# Shaping a minibinder against a histidine phosphatase family protein

This site on a histidine phosphatase family protein poses a mixed chemical problem. A valine-rich strand offers backbone hydrogen bonds and a greasy surface, while the helices and loops around it carry arginines, aspartates and histidines. A binder has to cover the nonpolar parts without cutting polar groups off from water and leaving them unpartnered. The structures here are computed, and every verdict on binding is a prediction drawn from a modeled interface, with nothing measured.

Target sequence: MIELVGTPRNHLLWLVRHGESTWNALGRVQREVAHPPLTARGTTQAYAAGYALRDRKINRIVCSDAVRARQTAQAMATVLGVRTTVDERLRERGWRRTGTLADADSHRPARLEDPSERVRLVLFDLAAMDGSTAVVTHGDIVCAILDMLHARDATTRQWRSGTDVPNGSVVVVNLRRLSRLVEFP

Starting minibinder, 94 residues: SSEIMDKLFDALLKRFEEEEDDDSVAVLFVLDPPPKPLKELLEKYEGTDDDPEEVLDKFLELWKKTDLYKEKMKLMRGFTSKKYKVFPFFTGAS

The predicted pose of the binder on its target:
Amino acid sequence: MIELVGTPRNHLLWLVRHGESTWNALGRVQREVAHPPLTARGTTQAYAAGYALRDRKINRIVCSDAVRARQTAQAMATVLGVRTTVDERLRERGWRRTGTLADADSHRPARLEDPSERVRLVLFDLAAMDGSTAVVTHGDIVCAILDMLHARDATTRQWRSGTDVPNGSVVVVNLRRLSRLVEFP
Amino acid sequence: SSEIMDKLFDALLKRFEEEEDDDSVAVLFVLDPPPKPLKELLEKYEGTDDDPEEVLDKFLELWKKTDLYKEKMKLMRGFTSKKYKVFPFFTGAS
């Protein structure tokens, strides 16, 4: 069990899936693909997310380095009047680099990255900060964060693939409860 | 922008932060336009002095009956319903 120094009182983490990109509109997968920009609809979604959060005492925005995430964060920053920083650990779930093992279980998506460690590290860093952070990231990373909140037993960990969180959606997480759920291996 | 929607959002966040018997760890906010019953409720209470906590109860009761809520709860199926709430936040409502 990890106990955070200066355990925050009701610190909130605001997760935003980036607005619609040109490749989202085409139904194309964007793992390890950074260049597709927002569509006009994606830009509208980004401003809408900013307006949704305008009075929520957001102190900072941290975003993935993908163009679609940076554009979303910039639109939100314009509305919120806060600084943005980039954190590459917020990149979309990528591909696992394996030499031998994927074909041993052909019905399982062994090719997908397990982003748990990088996600855990970024959440740990954000939980140690004062105030509220808006995080602009990707669908599978929002899902990974949400799954981590429930995974207390290593034998029950599961990763979901796909787009269960709509573009421009906002998820708020209570970091005080998250710190109680995160354990050392 | 809607003053009542902002008050409802504040009331919800207060519950989320102060909930002694609520073990929810996350709330998903959807940005879809409000279904008609919620739009009408928001219009009814816009600019009034009614207690936001009481209006929130009415709002959530109506929200949970909508097809939109049921659709969004399917998205949360893998996260155990007790740990997550889905709340509408309508920024483009007309």

The binder's first strand pairs with the target strand at Val170 and Val172, and its first helix reaches from target Arg54 to Leu12. Each variant is made from the best design so far, the incumbent, and compared with it.

## The first helix, the first strand and the loop between

The first variant puts leucine in place of Asp22, a loop residue whose backbone hydrogen-bonds to target Arg177. Predicted binding is about the same, so the starting design remains the incumbent. Leucine keeps that bond and lies against target Arg176 and Arg177 in a shifted pose. A backbone contact probably asks little of the side chain.

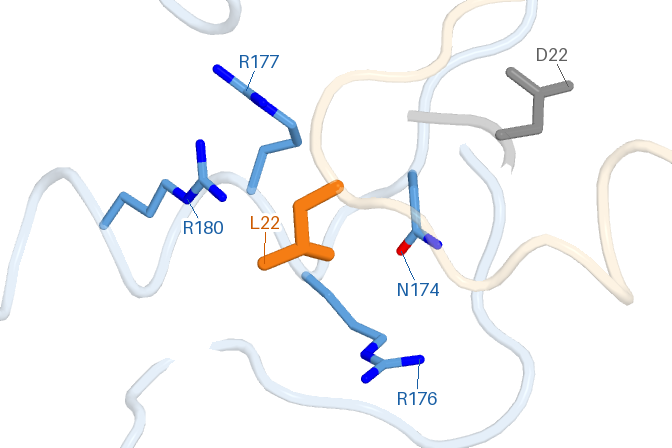
Leucine (orange) in place of Asp22 (gray), with the old binder overlaid on the new pose and target Asn174, Arg176, Arg177 and Arg180 in blue. The close-ups each come from a single predicted structure, whose polar contacts are dashed; the text counts only contacts that most of the models share.

Next come leucine in place of Phe16 and tryptophan in place of Leu28. Phe16 nestles among target Leu12, Val172, Val173 and Asn174, while Leu28 rests on target Val171. This variant is expected to be a weaker binder. Leu16 finds no lasting partner, and the pose moves so that Trp28 pairs with target Val172. Either the lost ring or the displaced strand could be responsible.

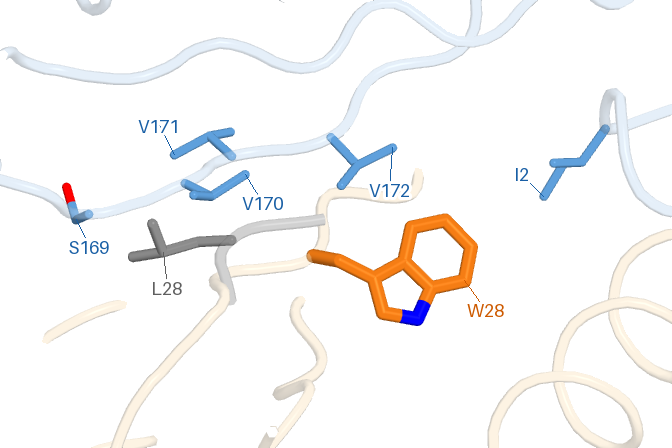
Tryptophan in place of Leu28, beside the target strand from Ser169 to Val172.

Serine in place of Ala26 alters a strand residue that only grazes target Leu146 and Val171 through Val173. The mutation is predicted to be harmful. Serine merely brushes target Val172, so the contacts explain little, though a hydroxyl may be unwelcome in such nonpolar surroundings.

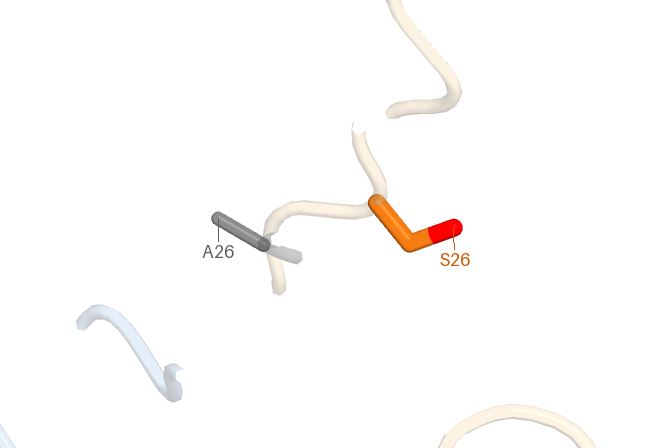
Serine in place of Ala26, with the old binder overlaid on the new pose and no target residue near enough to draw.

Glutamate in place of Asp10 lengthens a helix side chain that forms a salt bridge with target Arg56. The change is predicted to be tolerated, and the incumbent stands. Glutamate makes the same bridge, which suggests that either acid can reach the flexible arginine.

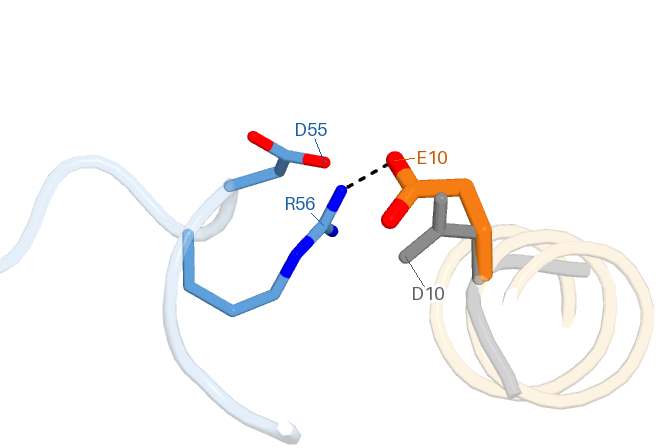
Glutamate in place of Asp10 near target Asp55 and Arg56, with the old binder overlaid on the new pose.

## The two strands and their flanks

One variant combines glutamine in place of Leu75, which touches target Asp164, with tyrosine in place of Phe89, which rests on target Ala52. Predicted binding is far stronger, and both mutations enter the incumbent. Gln75 makes a backbone hydrogen bond with target Asp164. Tyr89 covers target Tyr51 and Ala52 and hydrogen-bonds to Arg54. Farther off, binder Asp22 and Asp23 gain salt bridges to target Arg177 and Arg180, respectively. Both new side chains plausibly suit the polar rim of the site, but neither can be credited alone.

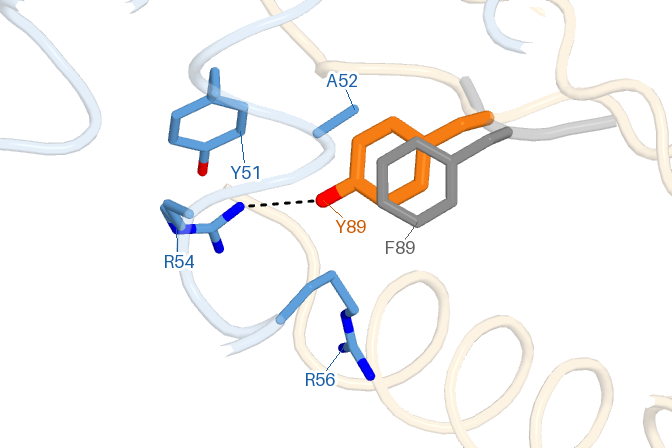
Tyrosine in place of Phe89, with target Tyr51, Ala52, Arg54 and Arg56.

The next variant has tryptophan in place of Val25, which contacts target Leu146 and His150, and leucine in place of Tyr89, the partner of target Tyr51, Ala52 and Arg54. The pair is predicted to be damaging. Trp25 adds contact with target Val173 and a hydrogen bond to His150, but Leu89 retains only target Ala52. The losses at position 89 may outweigh those gains, although the bulky indole could carry its own cost.

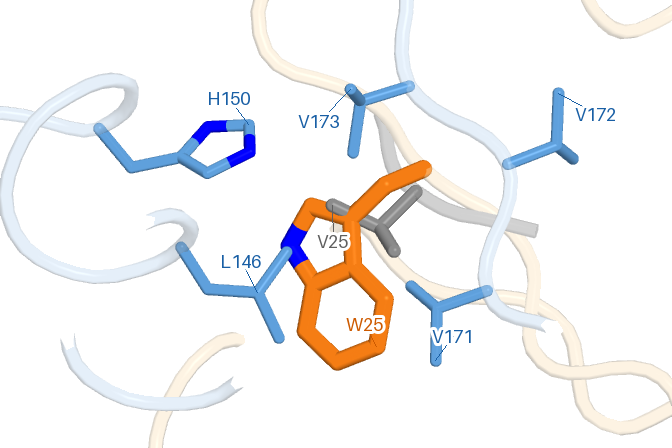
Tryptophan in place of Val25, among target Leu146, His150 and Val171 through Val173.

Phenylalanine in place of Ala26 enlarges a residue whose backbone, in this incumbent, pairs with target Val172. The mutation is predicted to be harmless but brings no advantage and is not kept. Phe26 preserves the pairing and leans on the same valine, while binder Asp22 loses its bridge to target Arg177. There seems to be room here for a large nonpolar group.

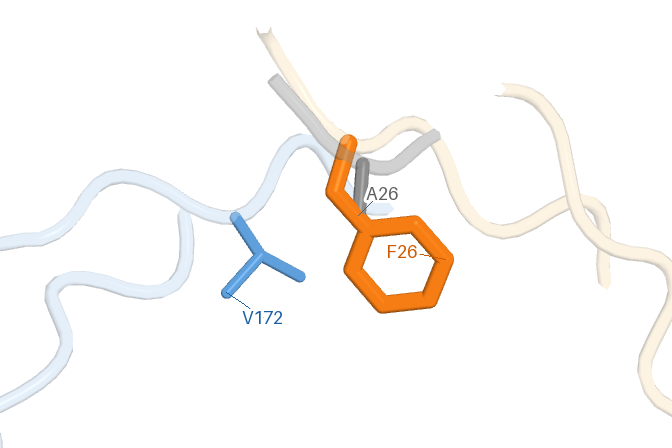
Phenylalanine in place of Ala26, next to target Val172.

Tyrosine in place of Phe29 adds a hydroxyl to a ring that sits against target Pro166. The result is expected to be a far weaker binder. Tyr29 still meets the proline and also reaches target Ser169, so no lost contact accounts for the drop. One possibility is that the hydroxyl gives up water without finding a hydrogen bond in return.

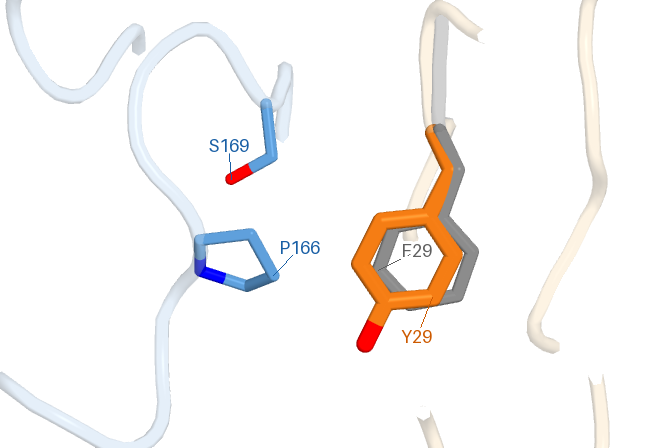
Tyrosine in place of Phe29, with target Pro166 and Ser169.

## The loops and the face of the first helix

Proline in place of Arg77 changes a loop residue that hydrogen-bonds to the backbone of target Gly162. This is predicted to be advantageous, and the variant becomes the incumbent. Proline itself only skims target Thr163, but its neighbors gain contacts: Met76 with target Pro166, Phe79 with target Val165 and Lys83 with target His150. Its ring may hold the loop in a shape that fits better, apparently enough to offset the salt bridges that binder Asp22 and Asp23 lose.

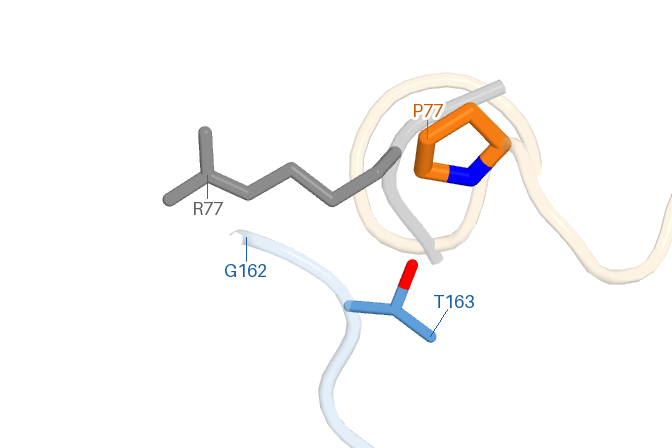
Proline in place of Arg77, near target Gly162 and Thr163.

Two helix mutations follow, tyrosine in place of Phe9 and tyrosine in place of Glu17. Phe9 lies against target Leu53 and Arg56, whereas Glu17 hardly reaches target Leu12. Predicted binding is much weaker. Tyr9 leaves target Leu53 and hydrogen-bonds to the backbone of Ala52, Tyr17 settles against target Asn10 and Leu12, and binder Phe79 loses target Val165. The new contacts may be poor compensation for disturbed nonpolar packing, but the two mutations cannot be separated.

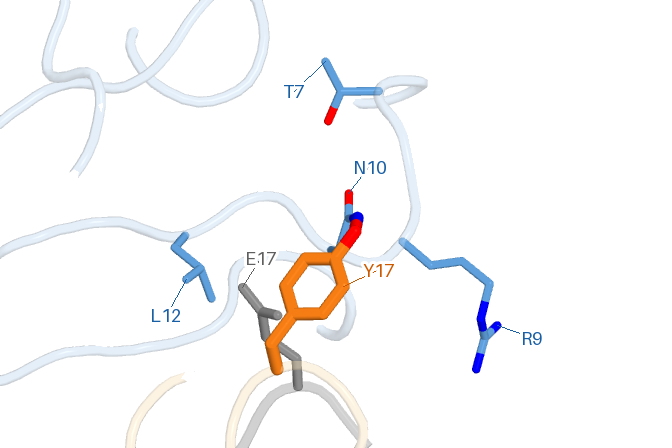
Tyrosine in place of Glu17, with target Thr7, Arg9, Asn10 and Leu12.

Valine in place of Asp23 alters a loop residue that touches target Leu149 and His150 and bonds to the histidine through its backbone. The mutation is predicted to be harmful. Val23 has only a glancing contact with target Arg177, and binder Val25 leaves target Leu146 and Val173 to pair with Val172. Aspartate probably supports a loop shape that keeps the following strand in register.

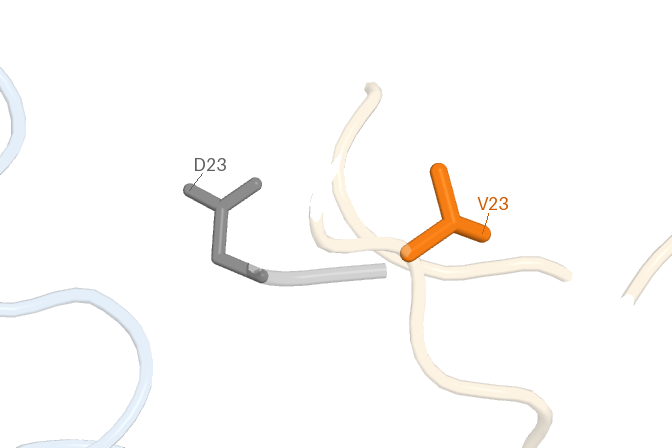
Valine in place of Asp23, with the old binder overlaid on the new pose and no target residue within drawing range.

Asparagine in place of Asp6 neutralizes a side chain that forms a salt bridge with target Arg54 but also sits near the like charge of target Asp55. This variant is expected to be a weaker binder. Asn6 scarcely engages either residue, and binder Tyr89 loses its hydrogen bond to the arginine. The attraction seems to be worth more than the repulsion costs.

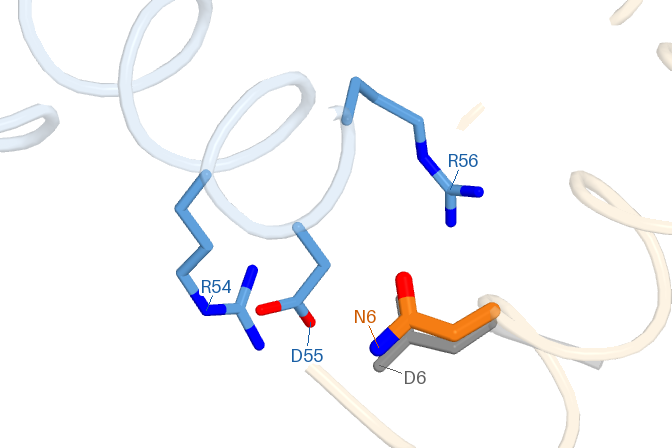
Asparagine in place of Asp6, facing target Arg54, Asp55 and Arg56.

## The paired strand and the contacts around it

Isoleucine in place of Leu28 moves a branch in a residue that now lies on target Val170 and pairs with its backbone. The mutation is predicted to be helpful and is carried forward. Ile28 makes the same contacts, while binder Asp22 regains its bridge to target Arg177 and binder Met76 loses target Pro166. The local contacts do not explain the gain, but side chains branched at the beta carbon favor strands, so isoleucine may steady the pairing.

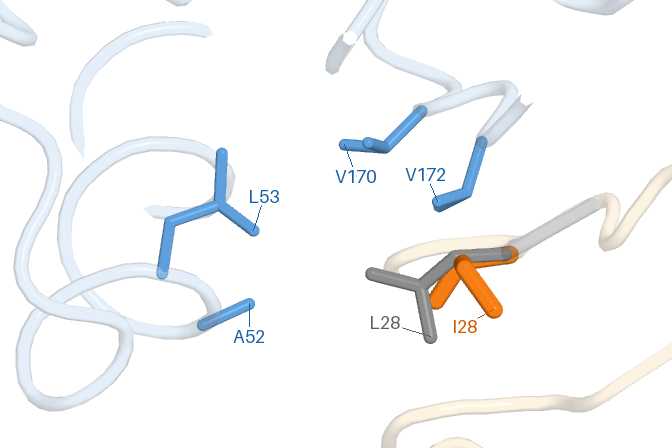
Isoleucine in place of Leu28, among target Ala52, Leu53, Val170 and Val172.

Glycine in place of Phe79 removes a loop side chain that contacts target Leu146 and Val165. Predicted binding is far weaker. Glycine has no persistent contact with the target, the pose moves, and binder Glu17, Asp22 and Asp23 each lose an interaction. The ring likely serves as a hydrophobic anchor, and glycine may also loosen the loop.

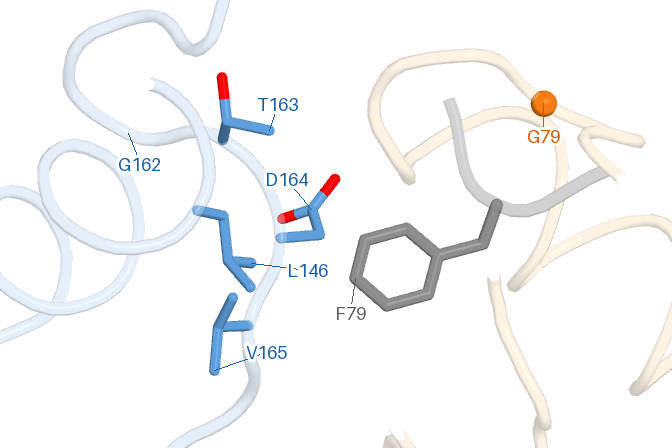
Glycine in place of Phe79, with target Leu146 and Gly162 through Val165.

Asparagine in place of Asp22 revisits a residue that by now forms salt bridges with target Arg177 and Arg180. The change is predicted to be damaging. Asn22 stays against Arg177 and bonds to it through the backbone, but both bridges are gone. Leucine was tolerated here when the aspartate made no such bridges, so the value of the charge appears to depend on how the loop sits.

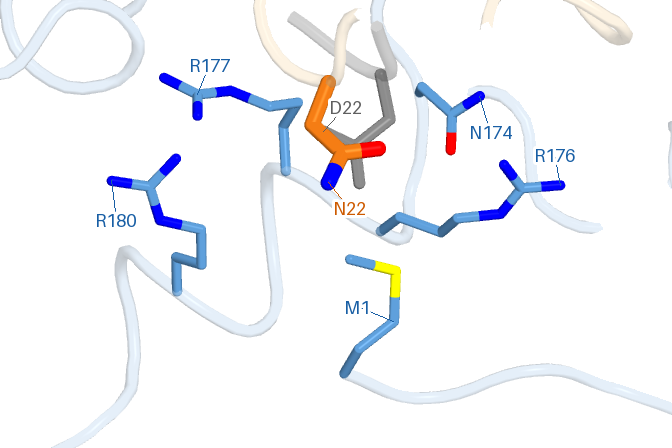
Asparagine in place of Asp22, near target Asn174, Arg176, Arg177 and Arg180.

Another variant joins lysine in place of Asp6, the partner of target Arg54, with valine in place of Asp23, which meets target Leu149 and His150. It is expected to be a much weaker binder. Lys6 bridges to target Asp55 but comes close to the positive Arg56. The pose shifts and the strand slips, pairing binder Val25 and Val27 with target Val172 and Val170. Valine alone was already unfavorable in an earlier incumbent, and a positive charge near two arginines probably adds to the cost.

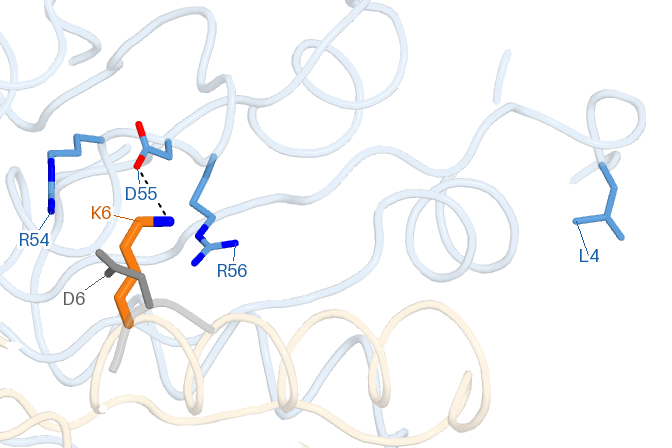
Lysine in place of Asp6, with target Leu4, Arg54, Asp55 and Arg56.

Isoleucine in place of Phe16 comes together with isoleucine in place of Ala26. Phe16 covers target Leu12, Val172 and Val173, and Ala26 both touches and pairs with target Val172. The combination is predicted to be very harmful. Ile26 keeps alanine's contacts, but Ile16 has no stable hold on the target, and binder Glu17 loses target His11 and Leu12. Since position 26 accepted phenylalanine earlier, the missing ring at 16 is the likelier cause, though no variant isolates it.

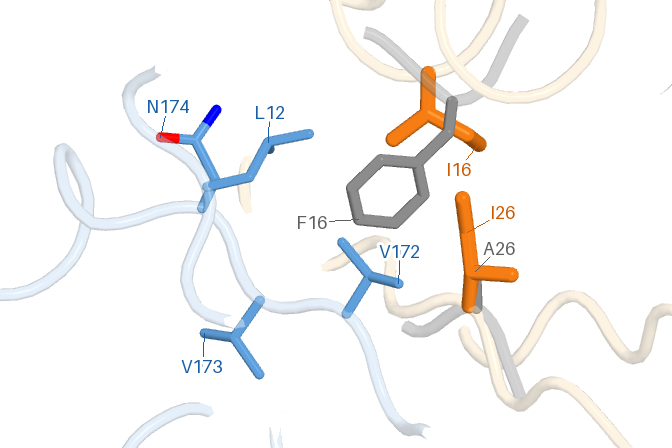
Isoleucines in place of Phe16 and Ala26, with target Leu12, Val172, Val173 and Asn174.

## The interface as a whole

The best design carries isoleucine in place of Leu28, glutamine in place of Leu75, proline in place of Arg77 and tyrosine in place of Phe89. Its modeled interface is confident, and its predicted binding is far stronger than that of the start.

Final sequence: SSEIMDKLFDALLKRFEEEEDDDSVAVIFVLDPPPKPLKELLEKYEGTDDDPEEVLDKFLELWKKTDLYKEKMKQMPGFTSKKYKVFPYFTGAS

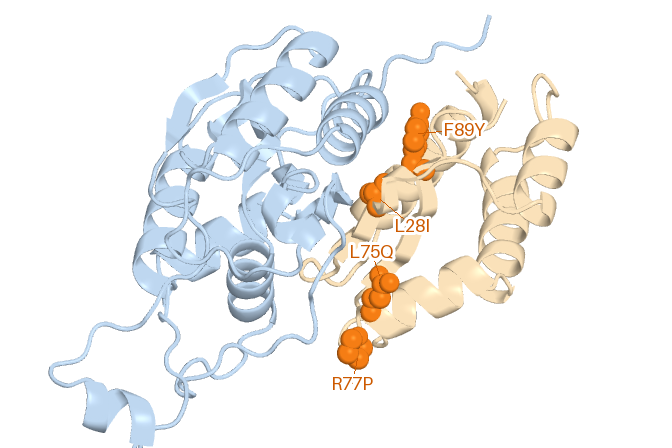
The whole final complex, with the target pale blue, the binder pale orange and the side chains that differ from the start as orange spheres.

The predictions favor a binder strand held in register, with positions 26 and 28 paired to target Val172 and Val170. Position 26 does better with a nonpolar side chain than with serine, and position 28 prefers isoleucine to leucine. Around the strand they favor phenylalanines on nonpolar patches: Phe29 on target Pro166, Phe79 on target Leu146 and Val165 and, judging only from paired mutations, Phe9 and Phe16. Proline suits loop position 77, and Gln75 and Tyr89 are favored as a pair.

At the rim, the models prefer acids facing arginines, with binder position 6 at target Arg54, position 10 at target Arg56 and position 22 at target Arg177 and Arg180. They also favor keeping binder Asp23 beside target His150. They argue against neutralizing the acids at 6 and 22, putting valine at 23, trimming the aromatic anchors or adding a hydroxyl at 26 or 29.